Researcher: The target is the quercetin 2,3-dioxygenase C-terminal cupin domain-containing protein from Zooshikella ganghwensis.

Target sequence: MMHQDAWLYRLRLAPNETMRLSTKNRTGYLHIISGQALLAGQQFTSGDGLGNFSQTPLHLTAGKEGLEGLWFDLPK

Starting nanobody, numbered sequentially: QVQLVESGGGLVQAGDSLRLSCAASGRTGGIYVMAWFRQAPGKEREFVAAIILVIGSPYYADSVRGRFTISKDNAKNTVNLRMNSLKSEDTAIYYCAAPADIEIMPVGDEDYYYYWGQGTQVTVSS

A model of the two together, with the target as the first chain:
């Protein structure tokens, strides 16, 4: 039986849009494809590989150009 | 628009090690996950291992955990599967796979993988 515990989500946020991310008992990793993001009090831009967020809830806010990114929802 | 080519298969004895490679070419900029699947004679294709390319994070099927290691080589644009302590049950055609642009996927589900290589045969004799 195949069980997969890791998930990939593509995120697209409009300028200044906020999204809630959950990492309950899991580890999150955000990769930014384009735009800018504020997450966990830090600002990130395209090409940044950011992660190991294990607190929840997290609030992701897109910058003035919006955001396209990938959210990896990983087991601990 | 993406081509995947496996290499490194062969005939080995139980207990041996073998290293498979998957070379990706074409428009690979949107490929963020790569995986290995395998299909033994008379069985359905099954997940073996996957790697999250941007962070190098690996995920394994229970049957290979502790014996197989998936890794990436960014300089060569390849993903490798090092297989140690091979068993006769590991005999299969091994396929490299990658998803296309999709919105959400479980990493180990073959239905979410669009690009597939032609496969490489691994045969483990007892």
């Amino acid at each position: 039986m195949m069980h997969q515990d890791a998930w990939l989500y593509r995120l697209r946020l409009a300028p200044n849009e906020t999204m809630r991310l959950s990492t309950k008992n899991r580890t999150g990793y955000l990769h930014i494809i384009s735009g800018q993001a504020l997450l966990a009090g830090q600002q990130f831009t395209s090409g940044d590989g950011l992660g190991n967020f294990s607190q929840t809830p997290l609030h992701l806010t897109a910058g003035k150009e919006g955001l396209e990114g990938l959210w990896f929802d990983l087991p601990k | 628009q993406v081509q995947l080519v496996e290499s490194g298969g062969g005939l080995v004895q139980a207990g041996d090690s073998l290293r498979l490679s998957c070379a990706a070419s074409g428009r690979t900029g949107g490929i963020y996950v790569m995986a290995w699947f395998r299909q033994a004679p008379g069985k359905e294709r099954e997940f073996v291992a996957a790697i999250i390319l941007v962070i190098g994070s690996p995920y394994y099927a229970d049957s290979v955990r502790g014996r197989f290691t998936i890794s990436k080589d960014n300089a060569k644009n390849t993903v490798n599967l090092r297989m140690n302590s091979l068993k006769s049950e590991d005999t299969a055609i091994y396929y490299c796979a990658a998803p296309a642009d999709i919105e959400i996927m479980p990493v180990g589900d073959e239905d979410y993988y669009y690009y597939w290589g032609q496969g490489t045969q691994v045969t483990v004799s007892s």

Modeller: All structures and effects on binding here are computed, not measured.

Researcher: With aspartate in place of the binder's Tyr32, arginine in place of Tyr59 and valine in place of Ile104, what would you anticipate?

Modeller: A predicted decline, so the starting design remains the current lead. There, Tyr32 in CDR1 rests on target Ile33 and Leu70, Tyr59 in CDR2 on target Ala6, Leu74 and Pro75, and Ile104 in CDR3 on target Trp7 and Tyr9. The variant cannot be placed reliably. Charges may suit these nonpolar patches poorly, but the edits cannot be separated.

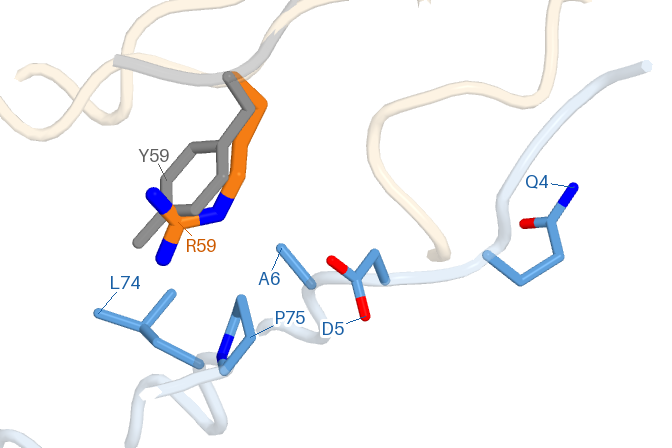
Arginine in place of Tyr59 near target Ala6, Leu74 and Pro75, with the old side chain gray, the new orange and target residues blue. In every panel, a dashed line is a polar contact in that particular model; the text goes by what most predictions agree on, which may be fewer bonds.

Researcher: Is binding diminished with glutamine in place of Glu103, phenylalanine in place of Pro106, and tryptophan in place of both Gly108 and Asp109?

Modeller: Yes, predicted binding is diminished, and no dependable pose emerges. In the current lead, Glu103 pairs its backbone with target Arg10 and forms a salt bridge with target Arg12, while Pro106 touches target Trp7. The other two have little or no contact. Lost charge or added bulk could be responsible.

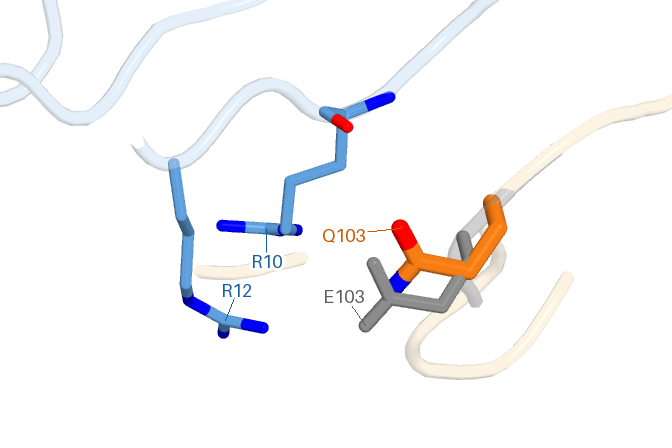
Glutamine in place of Glu103, with target Arg10 and Arg12.

Researcher: Glutamate in place of Ile104 would impair recognition of the target. True?

Modeller: Not true; predicted recognition improves, and the edit is kept. Isoleucine lies against target Trp7 and Tyr9, glutamate only against Tyr9. The contacts leave the gain unexplained.

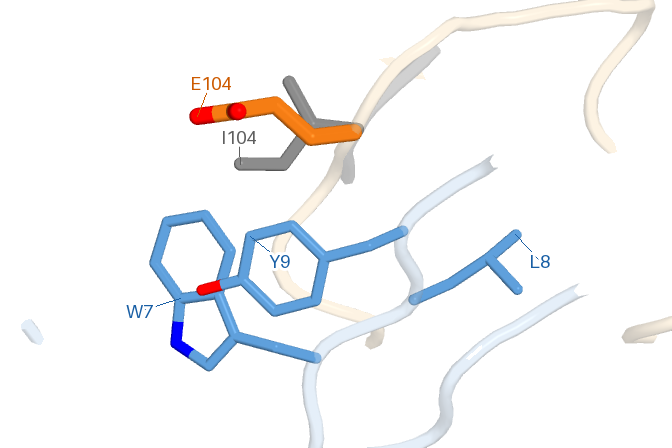
Glutamate in place of Ile104, with target Trp7, Leu8 and Tyr9.

Researcher: Does methionine in place of Gly108 give better affinity than the current lead has?

Modeller: Yes, better predicted affinity, and it carries forward. Glycine only grazes target Met2. Methionine packs against target Asp5 and hydrogen-bonds to it through the backbone, and binder Val107 gains a similar bond. This probably anchors CDR3 to the target loop.

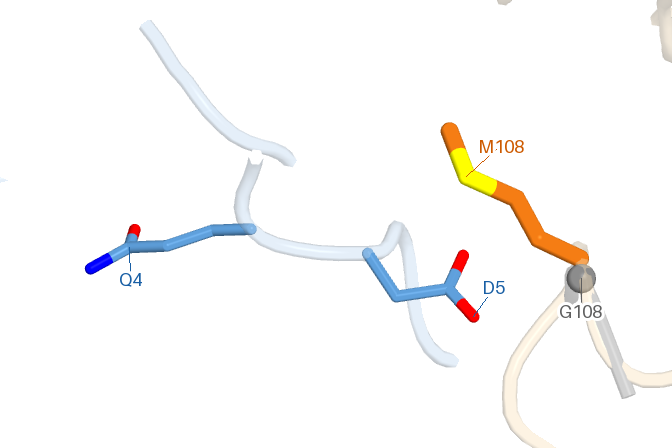
Methionine in place of Gly108, with target Gln4 and Asp5.

Researcher: What is the net effect of lysine in place of Tyr59?

Modeller: A large predicted loss, with no trustworthy pose. This edit stands alone, suggesting that target Ala6, Leu74 and Pro75 suit a broad ring better than a flexible, charged chain.

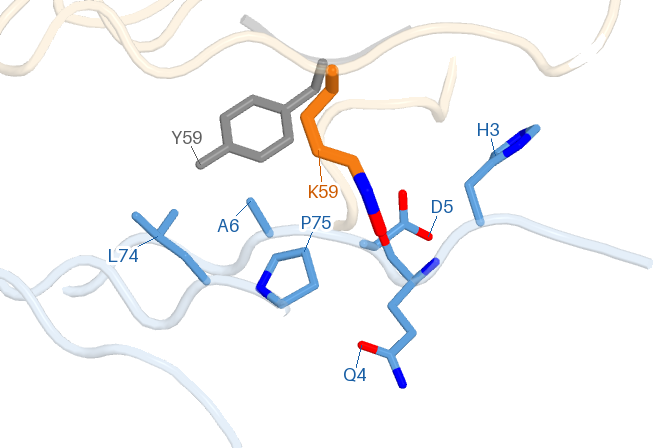
Lysine in place of Tyr59, with target Ala6, Leu74 and Pro75.

Researcher: What follows from arginine in place of Pro106?

Modeller: Nothing, essentially, for predicted binding, so proline stays. Proline touches target Asp5 and Trp7; arginine keeps Trp7 and forms a salt bridge with Asp5. Removing water from the charges may offset their attraction.

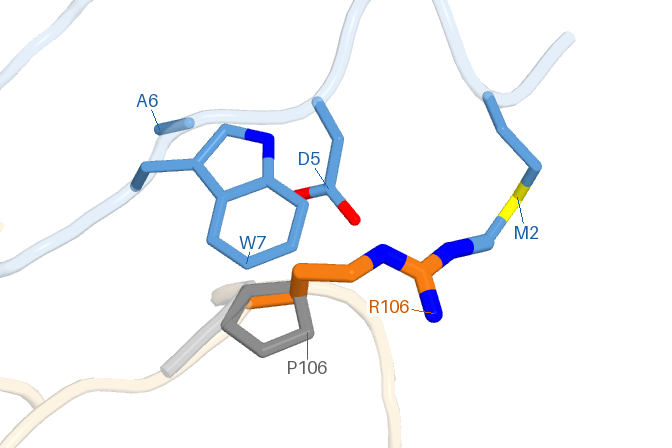
Arginine in place of Pro106, with target Asp5 and Trp7.

Researcher: What would you anticipate from alanine in place of Tyr32, threonine in place of Ile52, tyrosine in place of Val54 and valine in place of Ile102?

Modeller: A steep predicted decline, without a credible pose. In the current lead, the first three cover target His31, Ile33, Leu70 and Phe72, while Ile102 merely brushes target Arg10. Shrinking some side chains and enlarging another may spoil the fit on this largely hydrophobic sheet.

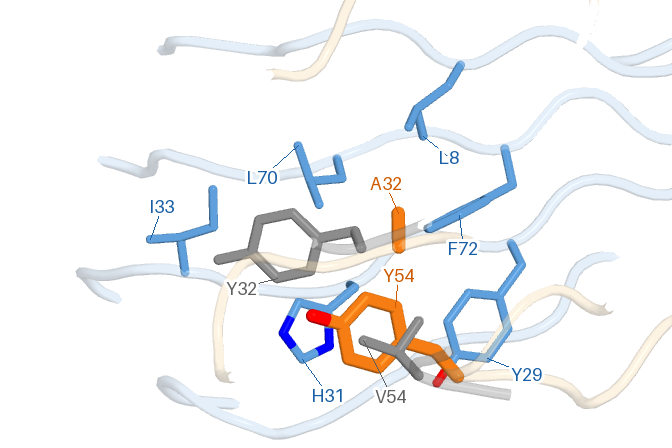
Tyrosine in place of Val54 and alanine in place of Tyr32, with target His31, Ile33, Leu70 and Phe72.

Researcher: Is binding diminished with phenylalanine in place of Met105?

Modeller: Yes, sharply in the prediction, so methionine stays. Both residues pair backbones with target Leu8 and pack against it, so the contacts do not explain the drop.

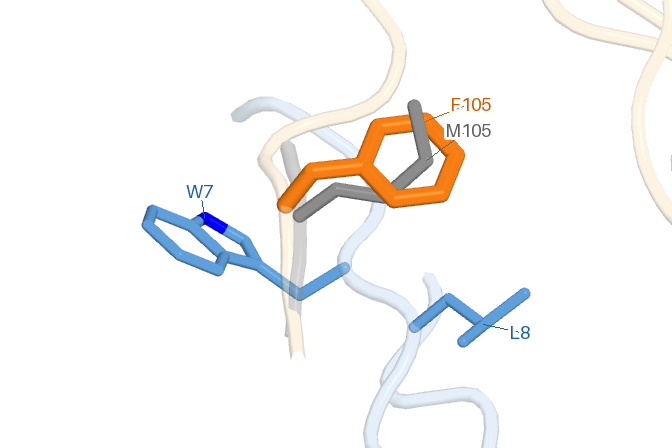
Phenylalanine in place of Met105, with target Trp7 and Leu8.

Researcher: Threonine in place of Ile102 would impair recognition. True?

Modeller: True, predicted recognition is impaired, and isoleucine stays. Either residue only skims target Arg10, but binder Met105 loses its packing on target Leu8. The larger, nonpolar isoleucine may support the loop's shape.

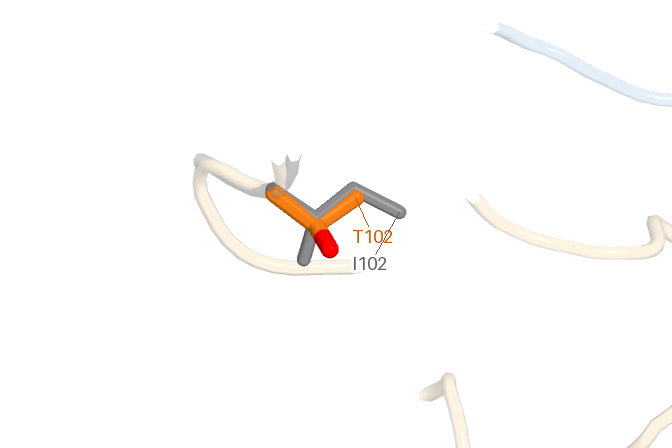
Threonine in place of Ile102, with no target residue near enough to draw.

Researcher: Do aspartate in place of Gly56, valine in place of Asp101 and arginine in place of Pro106 give better affinity?

Modeller: Yes, better predicted affinity, and all three join the current lead. Position 56 has no lasting contact either way. Valine gives up the salt bridge to target Arg10, while arginine adds one to target Asp5. Binder Ile55, Ile102 and Glu104 gain packing on target Phe72, Leu8 and Trp7 respectively, though binder Tyr59 leaves target Leu74. Arginine alone was neutral, so the gain seems to need at least one other edit.

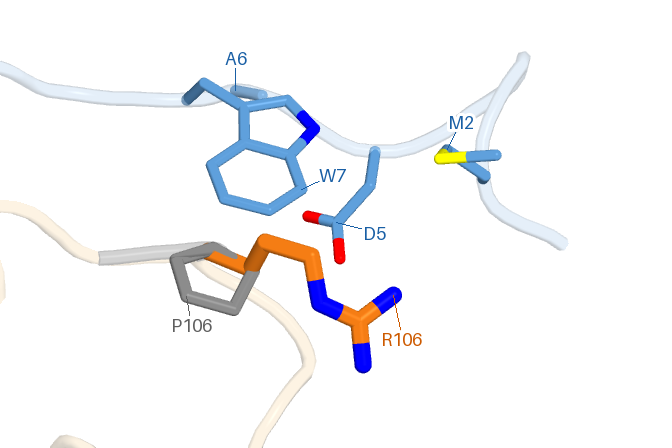
Arginine in place of Pro106, with target Asp5 and Trp7.

Researcher: What is the net effect of lysine in place of Glu110?

Modeller: No net effect is predicted, and glutamate stays. Neither holds a contact with the target, which probably makes the charge reversal tolerable.

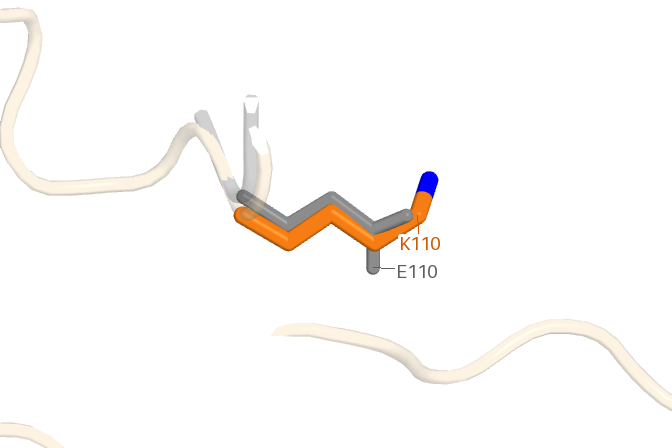
Lysine in place of Glu110, with no target residue near enough to draw.

Researcher: What follows from tryptophan in place of Val107?

Modeller: Decline, and a large one in the prediction. Tryptophan keeps valine's backbone pairing and packing with target Ala6 and also reaches target Leu8, Phe72 and Leu74. But the backbone bond to target Asp5 goes, and binder Ile55, Tyr59 and Glu104 each lose a contact, although Ile52 and Tyr59 gain target Leu74. The big ring seems to displace its neighbours.

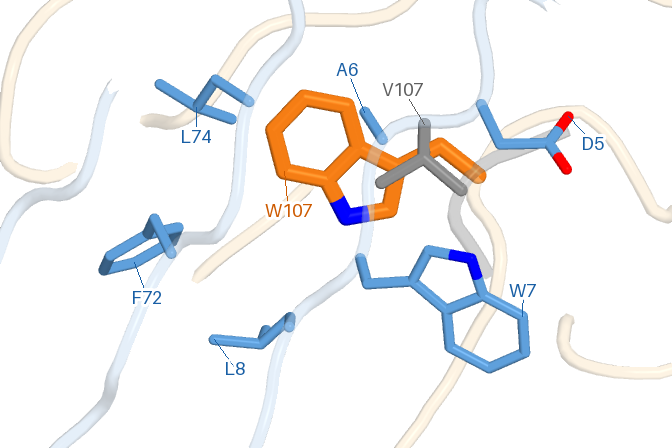
Tryptophan in place of Val107, with target Ala6, Leu8, Phe72 and Leu74.

Researcher: What would you anticipate from tyrosine in place of Val107?

Modeller: A severe predicted decline, so valine stays. No reliable pose remains to compare with valine's hold on target Asp5 and Ala6. Both aromatic results suggest that space here is tight.

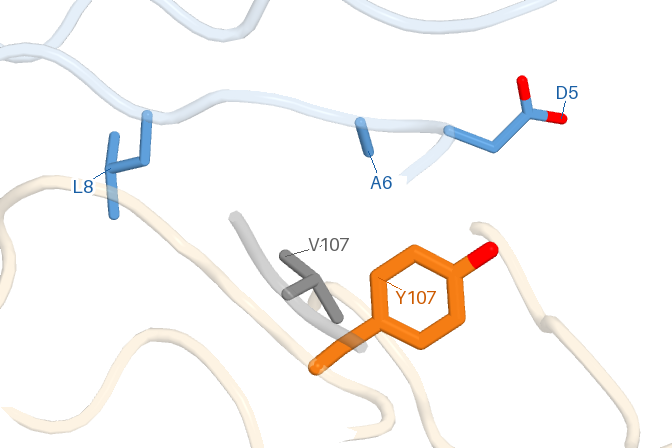
Tyrosine in place of Val107, with target Asp5, Ala6 and Leu8.

Researcher: Is binding diminished with phenylalanine in place of Tyr32, leucine in place of Ile55 and lysine in place of Arg106?

Modeller: Yes, predicted binding is diminished, and none is kept. Phenylalanine retains target Leu70 but loses His31 and Ile33. Leucine preserves the contacts with target Tyr29 and Phe72. Lysine still touches target Asp5 and Trp7 but lacks the salt bridge, and binder Glu104 loses Trp7. These small losses may add up.

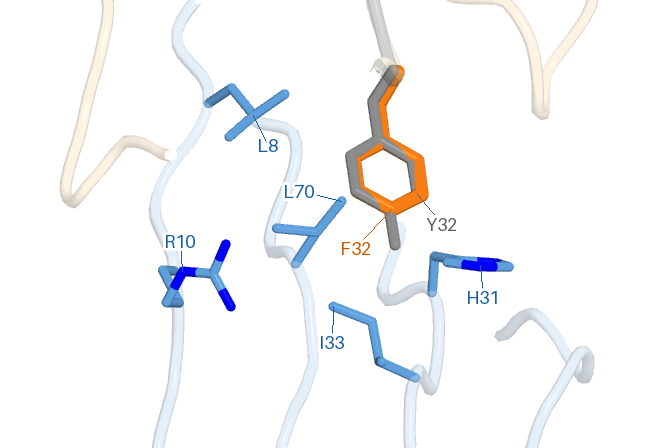
Phenylalanine in place of Tyr32, with target His31, Ile33 and Leu70.

Researcher: Aspartate in place of the binder's Gly29, glycine in place of Ala100, phenylalanine in place of Met105 and lysine in place of Glu110 would impair recognition. True?

Modeller: Not true; predicted recognition improves, and all four are kept. Only position 105 steadily touches the target, with the same Leu8 contacts as before. Binder Glu103 gains packing on target Arg10 and binder Tyr112 on target Trp7, while Val107 loses its bond to target Asp5. Phenylalanine alone fared badly in an earlier step, so its effect apparently depends on the surrounding sequence.

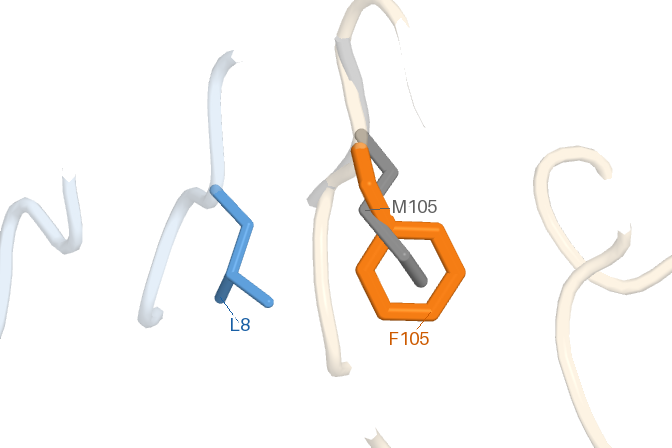
Phenylalanine in place of Met105, with target Leu8.

Researcher: Do aspartate in place of Glu103 and phenylalanine in place of both Arg106 and Tyr112 give better affinity?

Modeller: No, far poorer predicted affinity. The shorter aspartate keeps the backbone pairing with target Arg10 but loses the packing there and the salt bridge to target Arg12. Both phenylalanines still touch target Trp7, but the salt bridge to target Asp5 disappears, as do binder Met108's contacts with it. New contacts with target Met2 and Gln4 apparently cannot compensate.

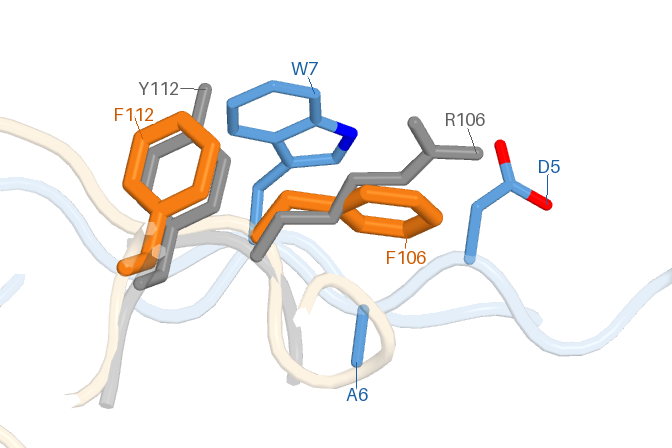
Phenylalanine in place of Arg106 and Tyr112, with target Asp5, Ala6 and Trp7.

Researcher: Which design is best overall?

Modeller: The current lead, carrying Asp29, Asp56, Gly100, Val101, Glu104, Phe105, Arg106, Met108 and Lys110. It is predicted to bind far better than the start, with moderate confidence in its interface.

Final sequence: QVQLVESGGGLVQAGDSLRLSCAASGRTDGIYVMAWFRQAPGKEREFVAAIILVIDSPYYADSVRGRFTISKDNAKNTVNLRMNSLKSEDTAIYYCAAPGVIEEFRVMDKDYYYYWGQGTQVTVSS

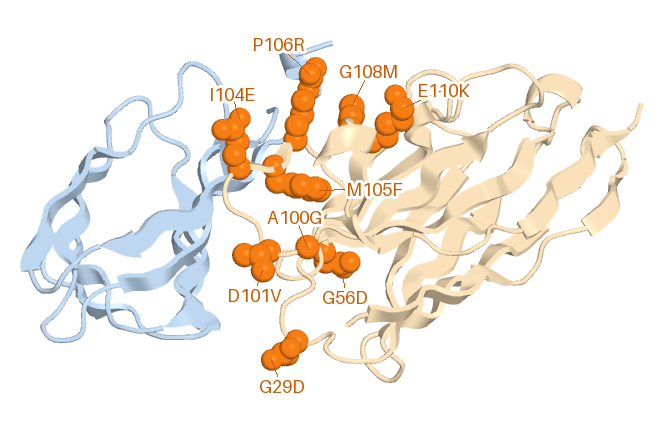
The final complex, with the target pale blue, the binder pale orange and side chains that differ from the start as orange spheres.

Researcher: What does this target want from a binder?

Modeller: The predictions favor a CDR3 whose backbone at 103, 105 and 107 pairs with target Arg10, Leu8 and Ala6. Along it, they favor nonpolar Ile102, Glu103 reaching target Arg12, Glu104 beside target Tyr9, compact Val107, and Met108 against target Asp5. Arg106 and Phe105 appear in improved designs only alongside other edits.

On the neighbouring hydrophobic surface, they favor retaining binder Tyr32, Ile52, Val54, Ile55 and Tyr59, although only Tyr59 is tested alone. They disfavor lysine at 59, threonine at 102 and large aromatics at 107, even when these add contacts.